User: The target is a DNA-binding MarR family transcriptional regulator from Actinomycetes.

Target sequence: MTDVIRLLTRAQKLLSAATDDAMRPHGVRIGQNLLLEALWQDDGLTPGDLAARMGVTTPTVVNTAARMEAAGLLDRRPDPHDGRLVRLYLTPLARAAQQPIEDARRRIADHALATLTPTELHRLTRALEKIVKQMSP

Starting minibinder sequence: SEAVREAVRNLLNGEPGEIVVTPDYTLKLSLARQGDKAYWAAWLVDKDGNLVRIVAGDSAEAFIKELAKLNPQIAKEFEEALKELQ

Structure prediction before any mutation:
């Protein structure tokens, strides 16, 4: 086994820990930030839409959304065209958190990639895309 | 104060604000605009980065009222800076 896979795993774990630490001052934990990021891009998604985007089960999204609703980060509303569907919307608090969280993520990325040249970053990006494609169903 | 004024200036320019309340507590501030709506938030964090309290409002007036419950002096300075800088 090559050292590259071990390094990928370690890098992912370090980045996840840094991300969680950066989100914690805003009352956001890992997992919740992924759901927030999806809704910041496309508000009013159903739990099924979010589950598909996030690669998790619908019950996982429902459970996470319930905790976020209790924390004041999102509201659940009936779909205006199909009352059997529920759509998830960001609250004002969650929208105000967007800039500081995106800034923190950018700072983490800048730090993590600081010693890479643009050529190294491009080649790394291409290599990771190939691995993701190879491992995708 | 100048720290509060700088934080307000940053918020109005689309940047996060920060006010050191004491050596042990910091307010992190954000203003988000969507359409004609504005959303104000402040997160009070301790020196270890733990969230202690949240203040938020969907108008400057509502936010300042809630901020005053946390720290009346900072709320007064925030309001004064906002009037001067708008």
């Amino acid at each position: 086994m090559t050292d590259v896979i071990r390094l990928l795993t370690r890098a992912q774990k370090l980045l996840s820990a840094a991300t969680d630490d950066a989100m914690r001052p805003h009352g956001v934990r890992i997992g919740q930030n992924l759901l927030l990021e999806a809704l910041w891009q496309d508000d009013g998604l159903t739990p099924g839409d979010l589950a598909a985007r996030m690669g998790v089960t619908t019950p996982t999204v429902v459970n996470t959304a319930a905790r976020m609703e209790a924390a004041g980060l999102l509201d659940r509303r009936p779909d205006p065209h199909d009352g059997r569907l529920v759509r998830l919307y960001l609250t004002p608090l969650a929208r105000a958190a967007q800039q500081p969280i995106e800034d923190a993520r950018r700072r983490i990325a800048d730090h993590a990639l600081a010693t890479l040249t643009p050529t190294e970053l491009h080649r790394l990006t291409r290599a990771l895309e190939k691995i993701v494609k190879q491992m995708s169903p | 104060s100048e720290a509060v004024r700088e934080a307000v200036r940053n918020l109005l320019n689309g940047e996060p604000g920060e006010i050191v309340v004491t050596p042990d507590y910091t307010l992190k501030l954000s203003l988000a605009r969507q359409g004609d709506k504005a959303y104000w938030a402040a997160w009070l964090v301790d020196k270890d980065g733990n969230l202690v309290r949240i203040v938020a409002g969907d108008s400057a007036e509502a936010f300042i009222k809630e901020l005053a419950k946390l720290n009346p002096q900072i709320a007064k300075e925030f309001e004064e800076a906002l009037k001067e800088l708008q």

Expert: All structures and outcomes here come from computation, so real binding may differ.

User: Round 1 is Gln34Glu. The binder's Gln34, on strand 2, hydrogen-bonds to and rests against the target's Arg95. Is it true that this would leave binding unaffected?

Expert: No, predicted binding drops sharply, and the binder has no reliable placement on the target. Glutamate might be expected to pair well with arginine, so the contacts don't explain the loss. Perhaps its charge is costly here. The starting design stays.

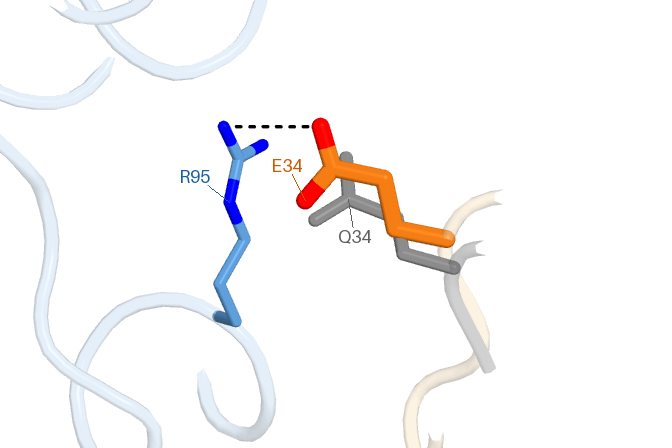
Gln34Glu beside the target's Arg95, with the old side chain gray, the new one orange and target residues blue. In every panel, a dashed line is a polar contact in that particular model; the description keeps to bonds found in a majority of the models.

User: Round 2 is Trp43Phe, on strand 3. Trp43 hydrogen-bonds to the backbone of the target's His26 and lies against His26, Leu93, Ala96, Ala97 and Pro100. Does the mutation bring stronger binding?

Expert: No, modelled binding weakens greatly and the arrangement becomes uncertain. Phenylalanine lacks the indole NH and is smaller, so it probably loses the hydrogen bond and underfills this largely nonpolar patch. Trp43 stays.

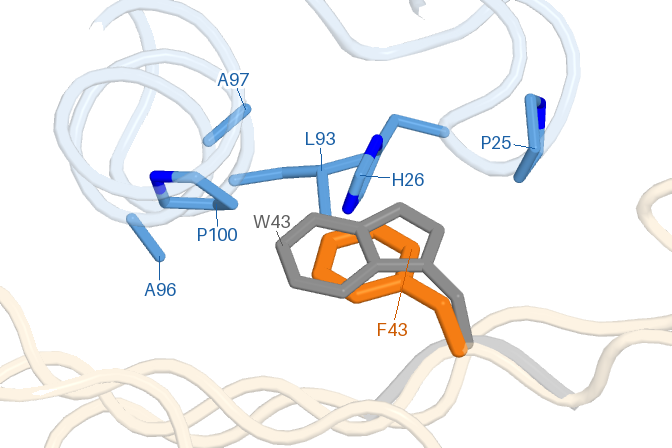
Trp43Phe, overlaid on the earlier pose, with the target's Pro25, His26, Leu93, Ala96, Ala97 and Pro100.

User: In round 3, rate Thr22Ser, at a strand 1 position with no lasting target contact: helps, hurts or neutral?

Expert: Neutral, by prediction. Serine also stays clear of the target, so the missing methyl group probably matters little. The mutation is not kept.

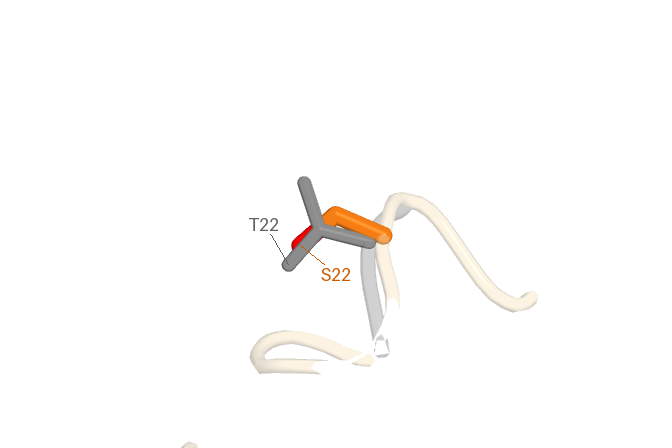
Thr22Ser, with no target residue near enough to draw.

User: Round 4 is Gly14Tyr, in helix 1, where the glycine only grazes the target's Gln99. Would binding be unaffected?

Expert: No, predicted binding rises, making this the best design so far. Tyr14 hydrogen-bonds to Gln99 through its backbone, while the binder's Ala56 and Asp58 gain contact with the target's Leu93 and Pro92, respectively. None of this involves the new ring, which suggests a small shift in how the binder sits.

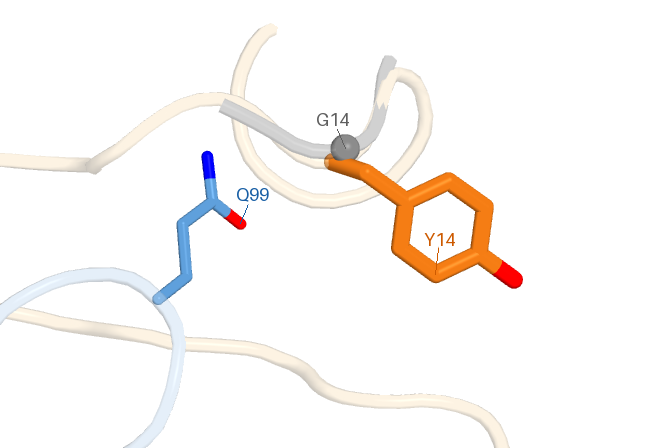
Gly14Tyr beside the target's Gln99.

User: Round 5 combines Gln34Glu and Leu51Tyr. Gln34 hydrogen-bonds to the target's Arg95, and Leu51, in a loop, brushes the target's Arg24, Pro25, His26 and Gly27. Does the pair bind more strongly than the best design so far?

Expert: No, computed binding is much weaker, with no dependable position for the binder. Gln34Glu was harmful alone, so this says little about tyrosine at 51. Both are dropped.

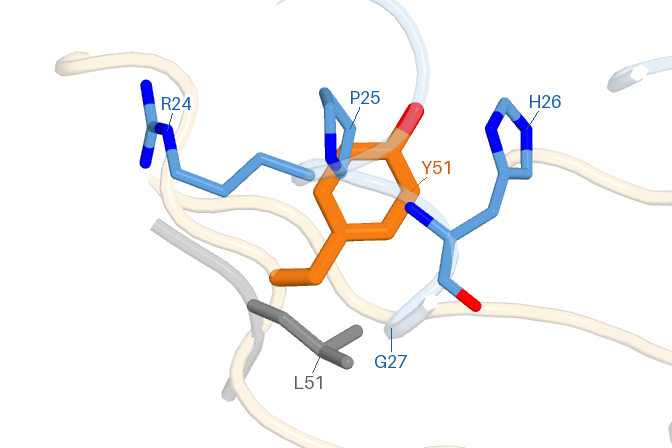
Leu51Tyr, overlaid on the earlier pose, near the target's Arg24, Pro25, His26 and Gly27.

User: Round 6 pairs Ala32Glu with Gln34Asn, both on strand 2. Ala32 lightly touches the target's Arg95 and Ala96, and Gln34 hydrogen-bonds to Arg95. How do they rate?

Expert: They hurt predicted binding badly, leaving the complex ill-defined. Glutamate may crowd a charge against the target's helix, and asparagine may be too short to reach Arg95, but their effects can't be separated. Neither is kept.

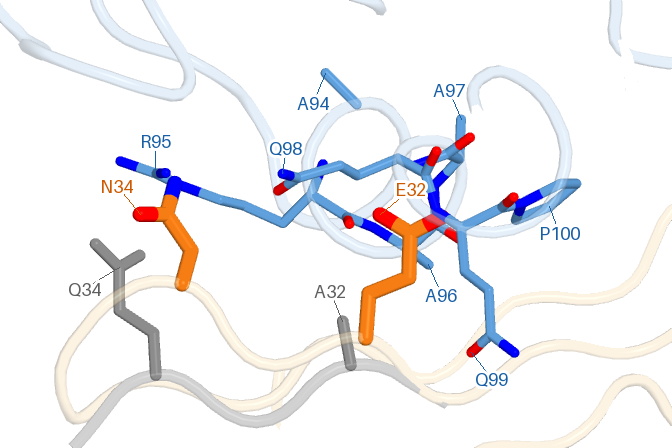
Ala32Glu and Gln34Asn, overlaid on the earlier pose, along the target's Ala94 to Pro100.

User: Round 7 tries Gln34Glu alone on the design carrying Tyr14, where Gln34 still hydrogen-bonds to the target's Arg95. Is it true that binding would be unchanged?

Expert: No, it is expected to fall steeply, again without a trustworthy placement. Tyr14 apparently does not compensate for the glutamate, and Gln34 stays.

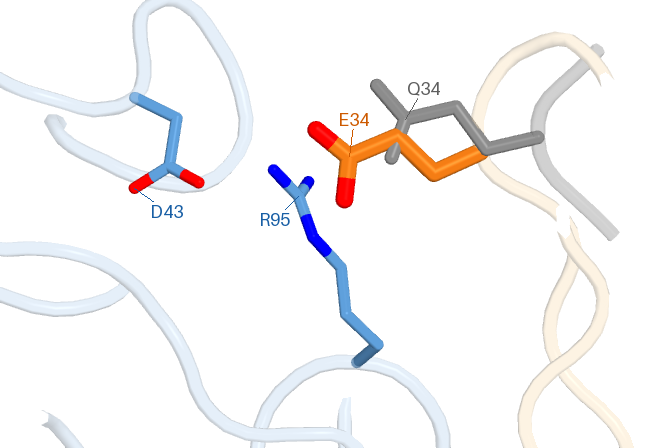
Gln34Glu, overlaid on the earlier pose, with the target's Asp43 and Arg95.

User: Round 8 is Arg53Glu, on strand 4. Arg53 has no consistent contact with the target. Does reversing its charge strengthen binding?

Expert: No, predicted binding weakens greatly, and where the binder sits becomes unclear. The contacts offer no explanation, though the arginine may support the binder's own fold or charge balance. It is retained.

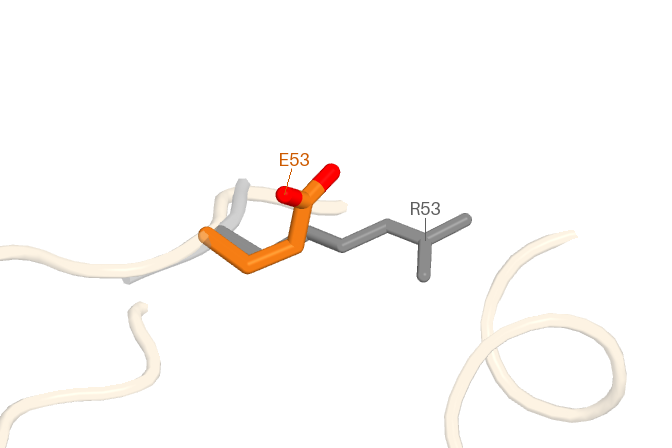
Arg53Glu, with no target residue within drawing range.

User: Round 9 is Ala41Ile, on strand 3, where the alanine just reaches the target's Leu93 and Ala96. Helps, hurts or neutral?

Expert: It hurts considerably in the model, which finds no convincing complex. Although those target residues are nonpolar, there may be too little room for a branched side chain. Ala41 stays.

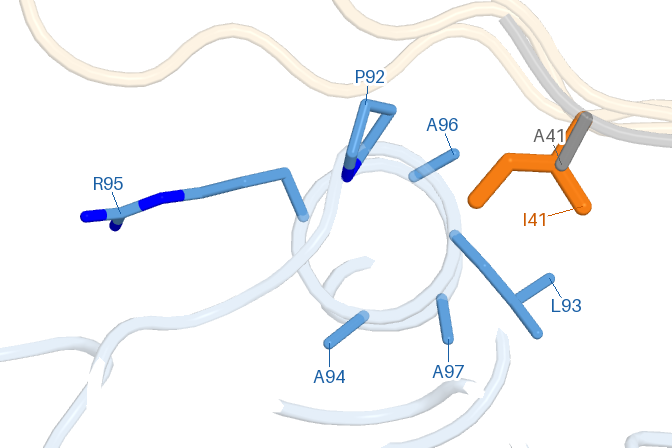
Ala41Ile, overlaid on the earlier pose, facing the target's Pro92 to Ala97.

User: Round 10 is Ala38Ser, also on strand 3, with no persistent target contact beforehand. Would it leave binding unaffected?

Expert: No, computed binding rises, and this becomes the best design so far. Ser38 forms no lasting contact either, so the gain is unexplained and may arise within the binder.

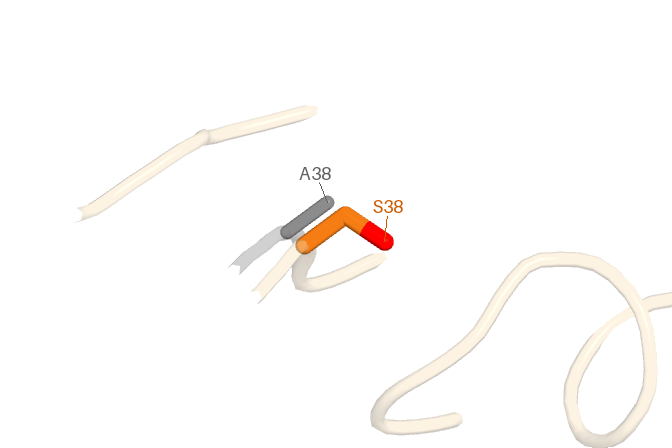
Ala38Ser, with no target residue close enough to show.

User: Round 11 puts Gln34Glu into this Ser38 design, where Gln34 both hydrogen-bonds to and leans on the target's Arg95. Does stronger binding result?

Expert: No, predicted binding is far weaker and the docking unreliable. The same result in three backgrounds suggests that this site prefers the neutral amide to a carboxylate, despite the nearby arginine. Gln34 remains.

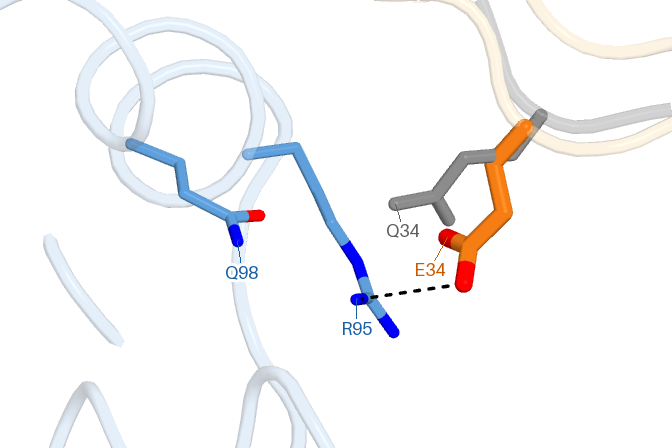
Gln34Glu with the target's Arg95 and Gln98.

User: For round 12, rate the reversion Tyr14Gly. The backbone of Tyr14 hydrogen-bonds to the target's Gln99.

Expert: Neutral: modelled binding is about the same. Glycine makes the same backbone bond, so the ring appears dispensable in this background, despite the earlier gain. With no improvement from reverting, Tyr14 is carried forward.

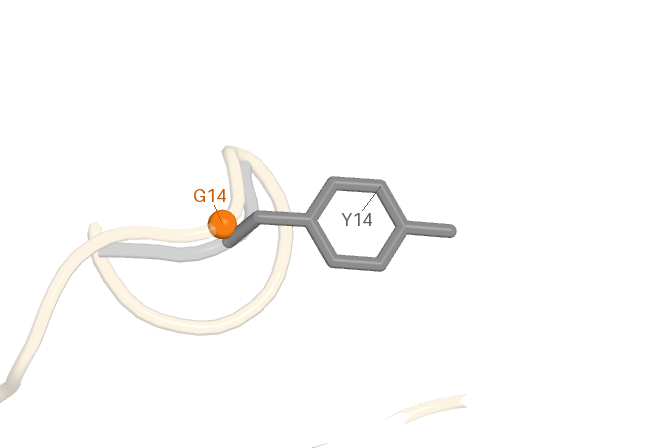
Tyr14Gly, with no target residue near enough to appear.

User: Round 13 combines Leu51Val and Ala56Met. Leu51 rests on the target's Pro25, and Ala56, on strand 4, on the target's Leu93. Is it true that binding would be unaffected?

Expert: No, predicted binding drops a long way, and the binder's position is in doubt. Valine could lose reach to Pro25, or methionine could overfill the space by Leu93, but this round cannot tell which. Both are discarded.

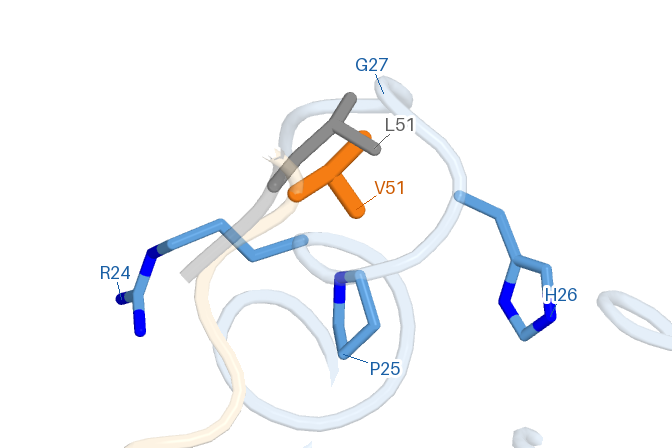
Leu51Val, overlaid on the earlier pose, beside the target's Arg24, Pro25, His26 and Gly27.

User: Round 14 is Ile54Pro, on strand 4, where the isoleucine sits against the target's Leu93. Does it bind more strongly than the best design so far?

Expert: Yes, stronger binding is predicted, and the mutation is kept. Pro54 still meets Leu93, while the binder's Ser30 and Trp43 gain packing against the target's Ala96, and Ala56 against the target's Pro92. Proline often disrupts strands, but here its compact ring may let the sheet settle closer.

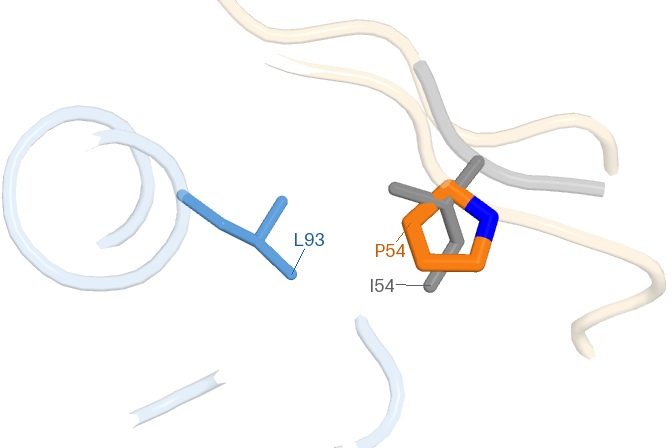
Ile54Pro against the target's Leu93.

User: Round 15 pairs Pro16Thr, on strand 1, with Asp58Glu, in a loop. Pro16 skims the target's Gln99, and Asp58 lies against the target's Pro92. What is the rating?

Expert: The pair helps predicted binding and gives the best design so far. Thr16 still only skims Gln99, and Glu58 touches Pro92 less than aspartate did, so the contacts don't account for the gain. Threonine may suit the strand better, but neither mutation can be credited alone.

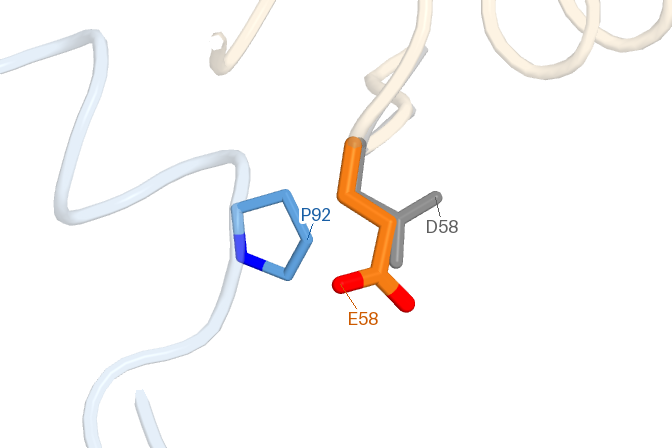
Asp58Glu near the target's Pro92.

User: Round 16 is Trp43His with Pro54Phe. Trp43 hydrogen-bonds to the backbone of the target's His26 and contacts His26, Leu93, Ala96, Ala97 and Pro100, while Pro54 meets Leu93. Would binding be unaffected?

Expert: No, computed binding falls heavily, with no credible arrangement of the chains. Histidine, like phenylalanine earlier, probably covers too little of the tryptophan's patch, and Phe54 may crowd Leu93. Either could be responsible, and neither is kept.

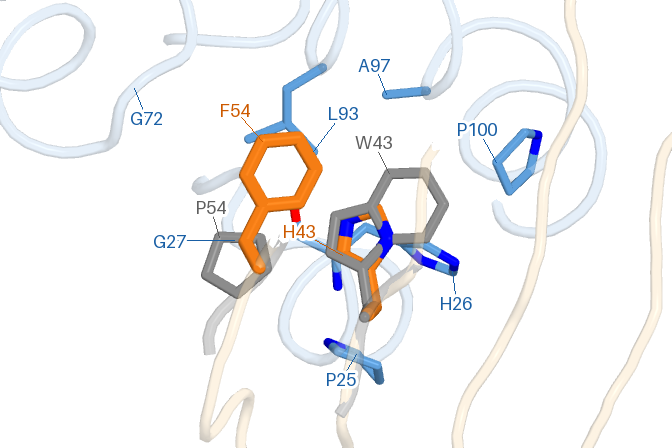
Trp43His and Pro54Phe, overlaid on the earlier pose, with target residues including Pro25, His26, Leu93, Ala97 and Pro100.

User: Which design is best overall?

Expert: The one from round 15, carrying Gly14Tyr, Pro16Thr, Ala38Ser, Ile54Pro and Asp58Glu. It is predicted to bind far better than the start, with a confidently modelled interface.

Final sequence: SEAVREAVRNLLNYETGEIVVTPDYTLKLSLARQGDKSYWAAWLVDKDGNLVRPVAGESAEAFIKELAKLNPQIAKEFEEALKELQ

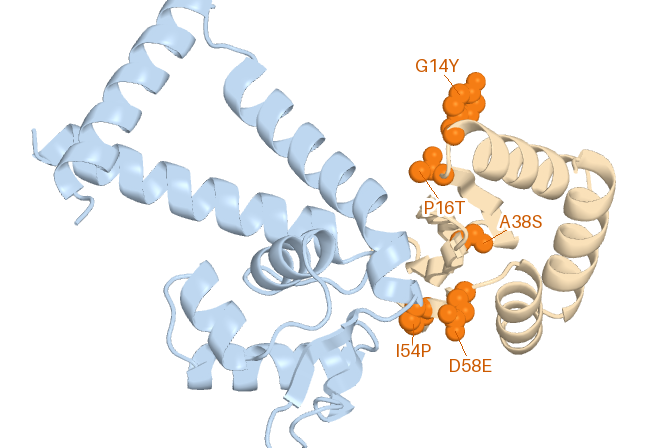
The final complex, with the target pale blue, the binder pale orange and side chains that differ from the start as orange spheres.

User: What does this target want from a binder?

Expert: The predictions favor a sheet lying closely against the target's helical stretch from Pro92 to Pro100 and its neighboring Arg24 to Gly27 segment. At the center, the binder's Trp43 supplies a broad ring and a hydrogen bond to the backbone of the target's His26. Compact side chains surround it: Ser30 bonds to the backbone of the target's Ala96, Pro54 and Ala56 cover the target's Leu93, and position 41 does better as alanine than isoleucine.

At the edges, the binder's Tyr39 lies against the target's Pro92 and Arg95, and Lys28 and Val45 against the target's Pro25. The binder's Asn50 and the backbones of Asp48 and Gly49 hydrogen-bond to the target's Arg24, while position 14 bonds to the target's Gln99 through backbone alone.

The predictions also favor keeping the binder's Gln34 and Arg53, though neither is among the final design's main contacts. They argue against glutamate at either position, smaller rings at 43 and extra bulk at 41. Larger side chains at 32, 54 and 56 are suspect too, but were tried only alongside other mutations.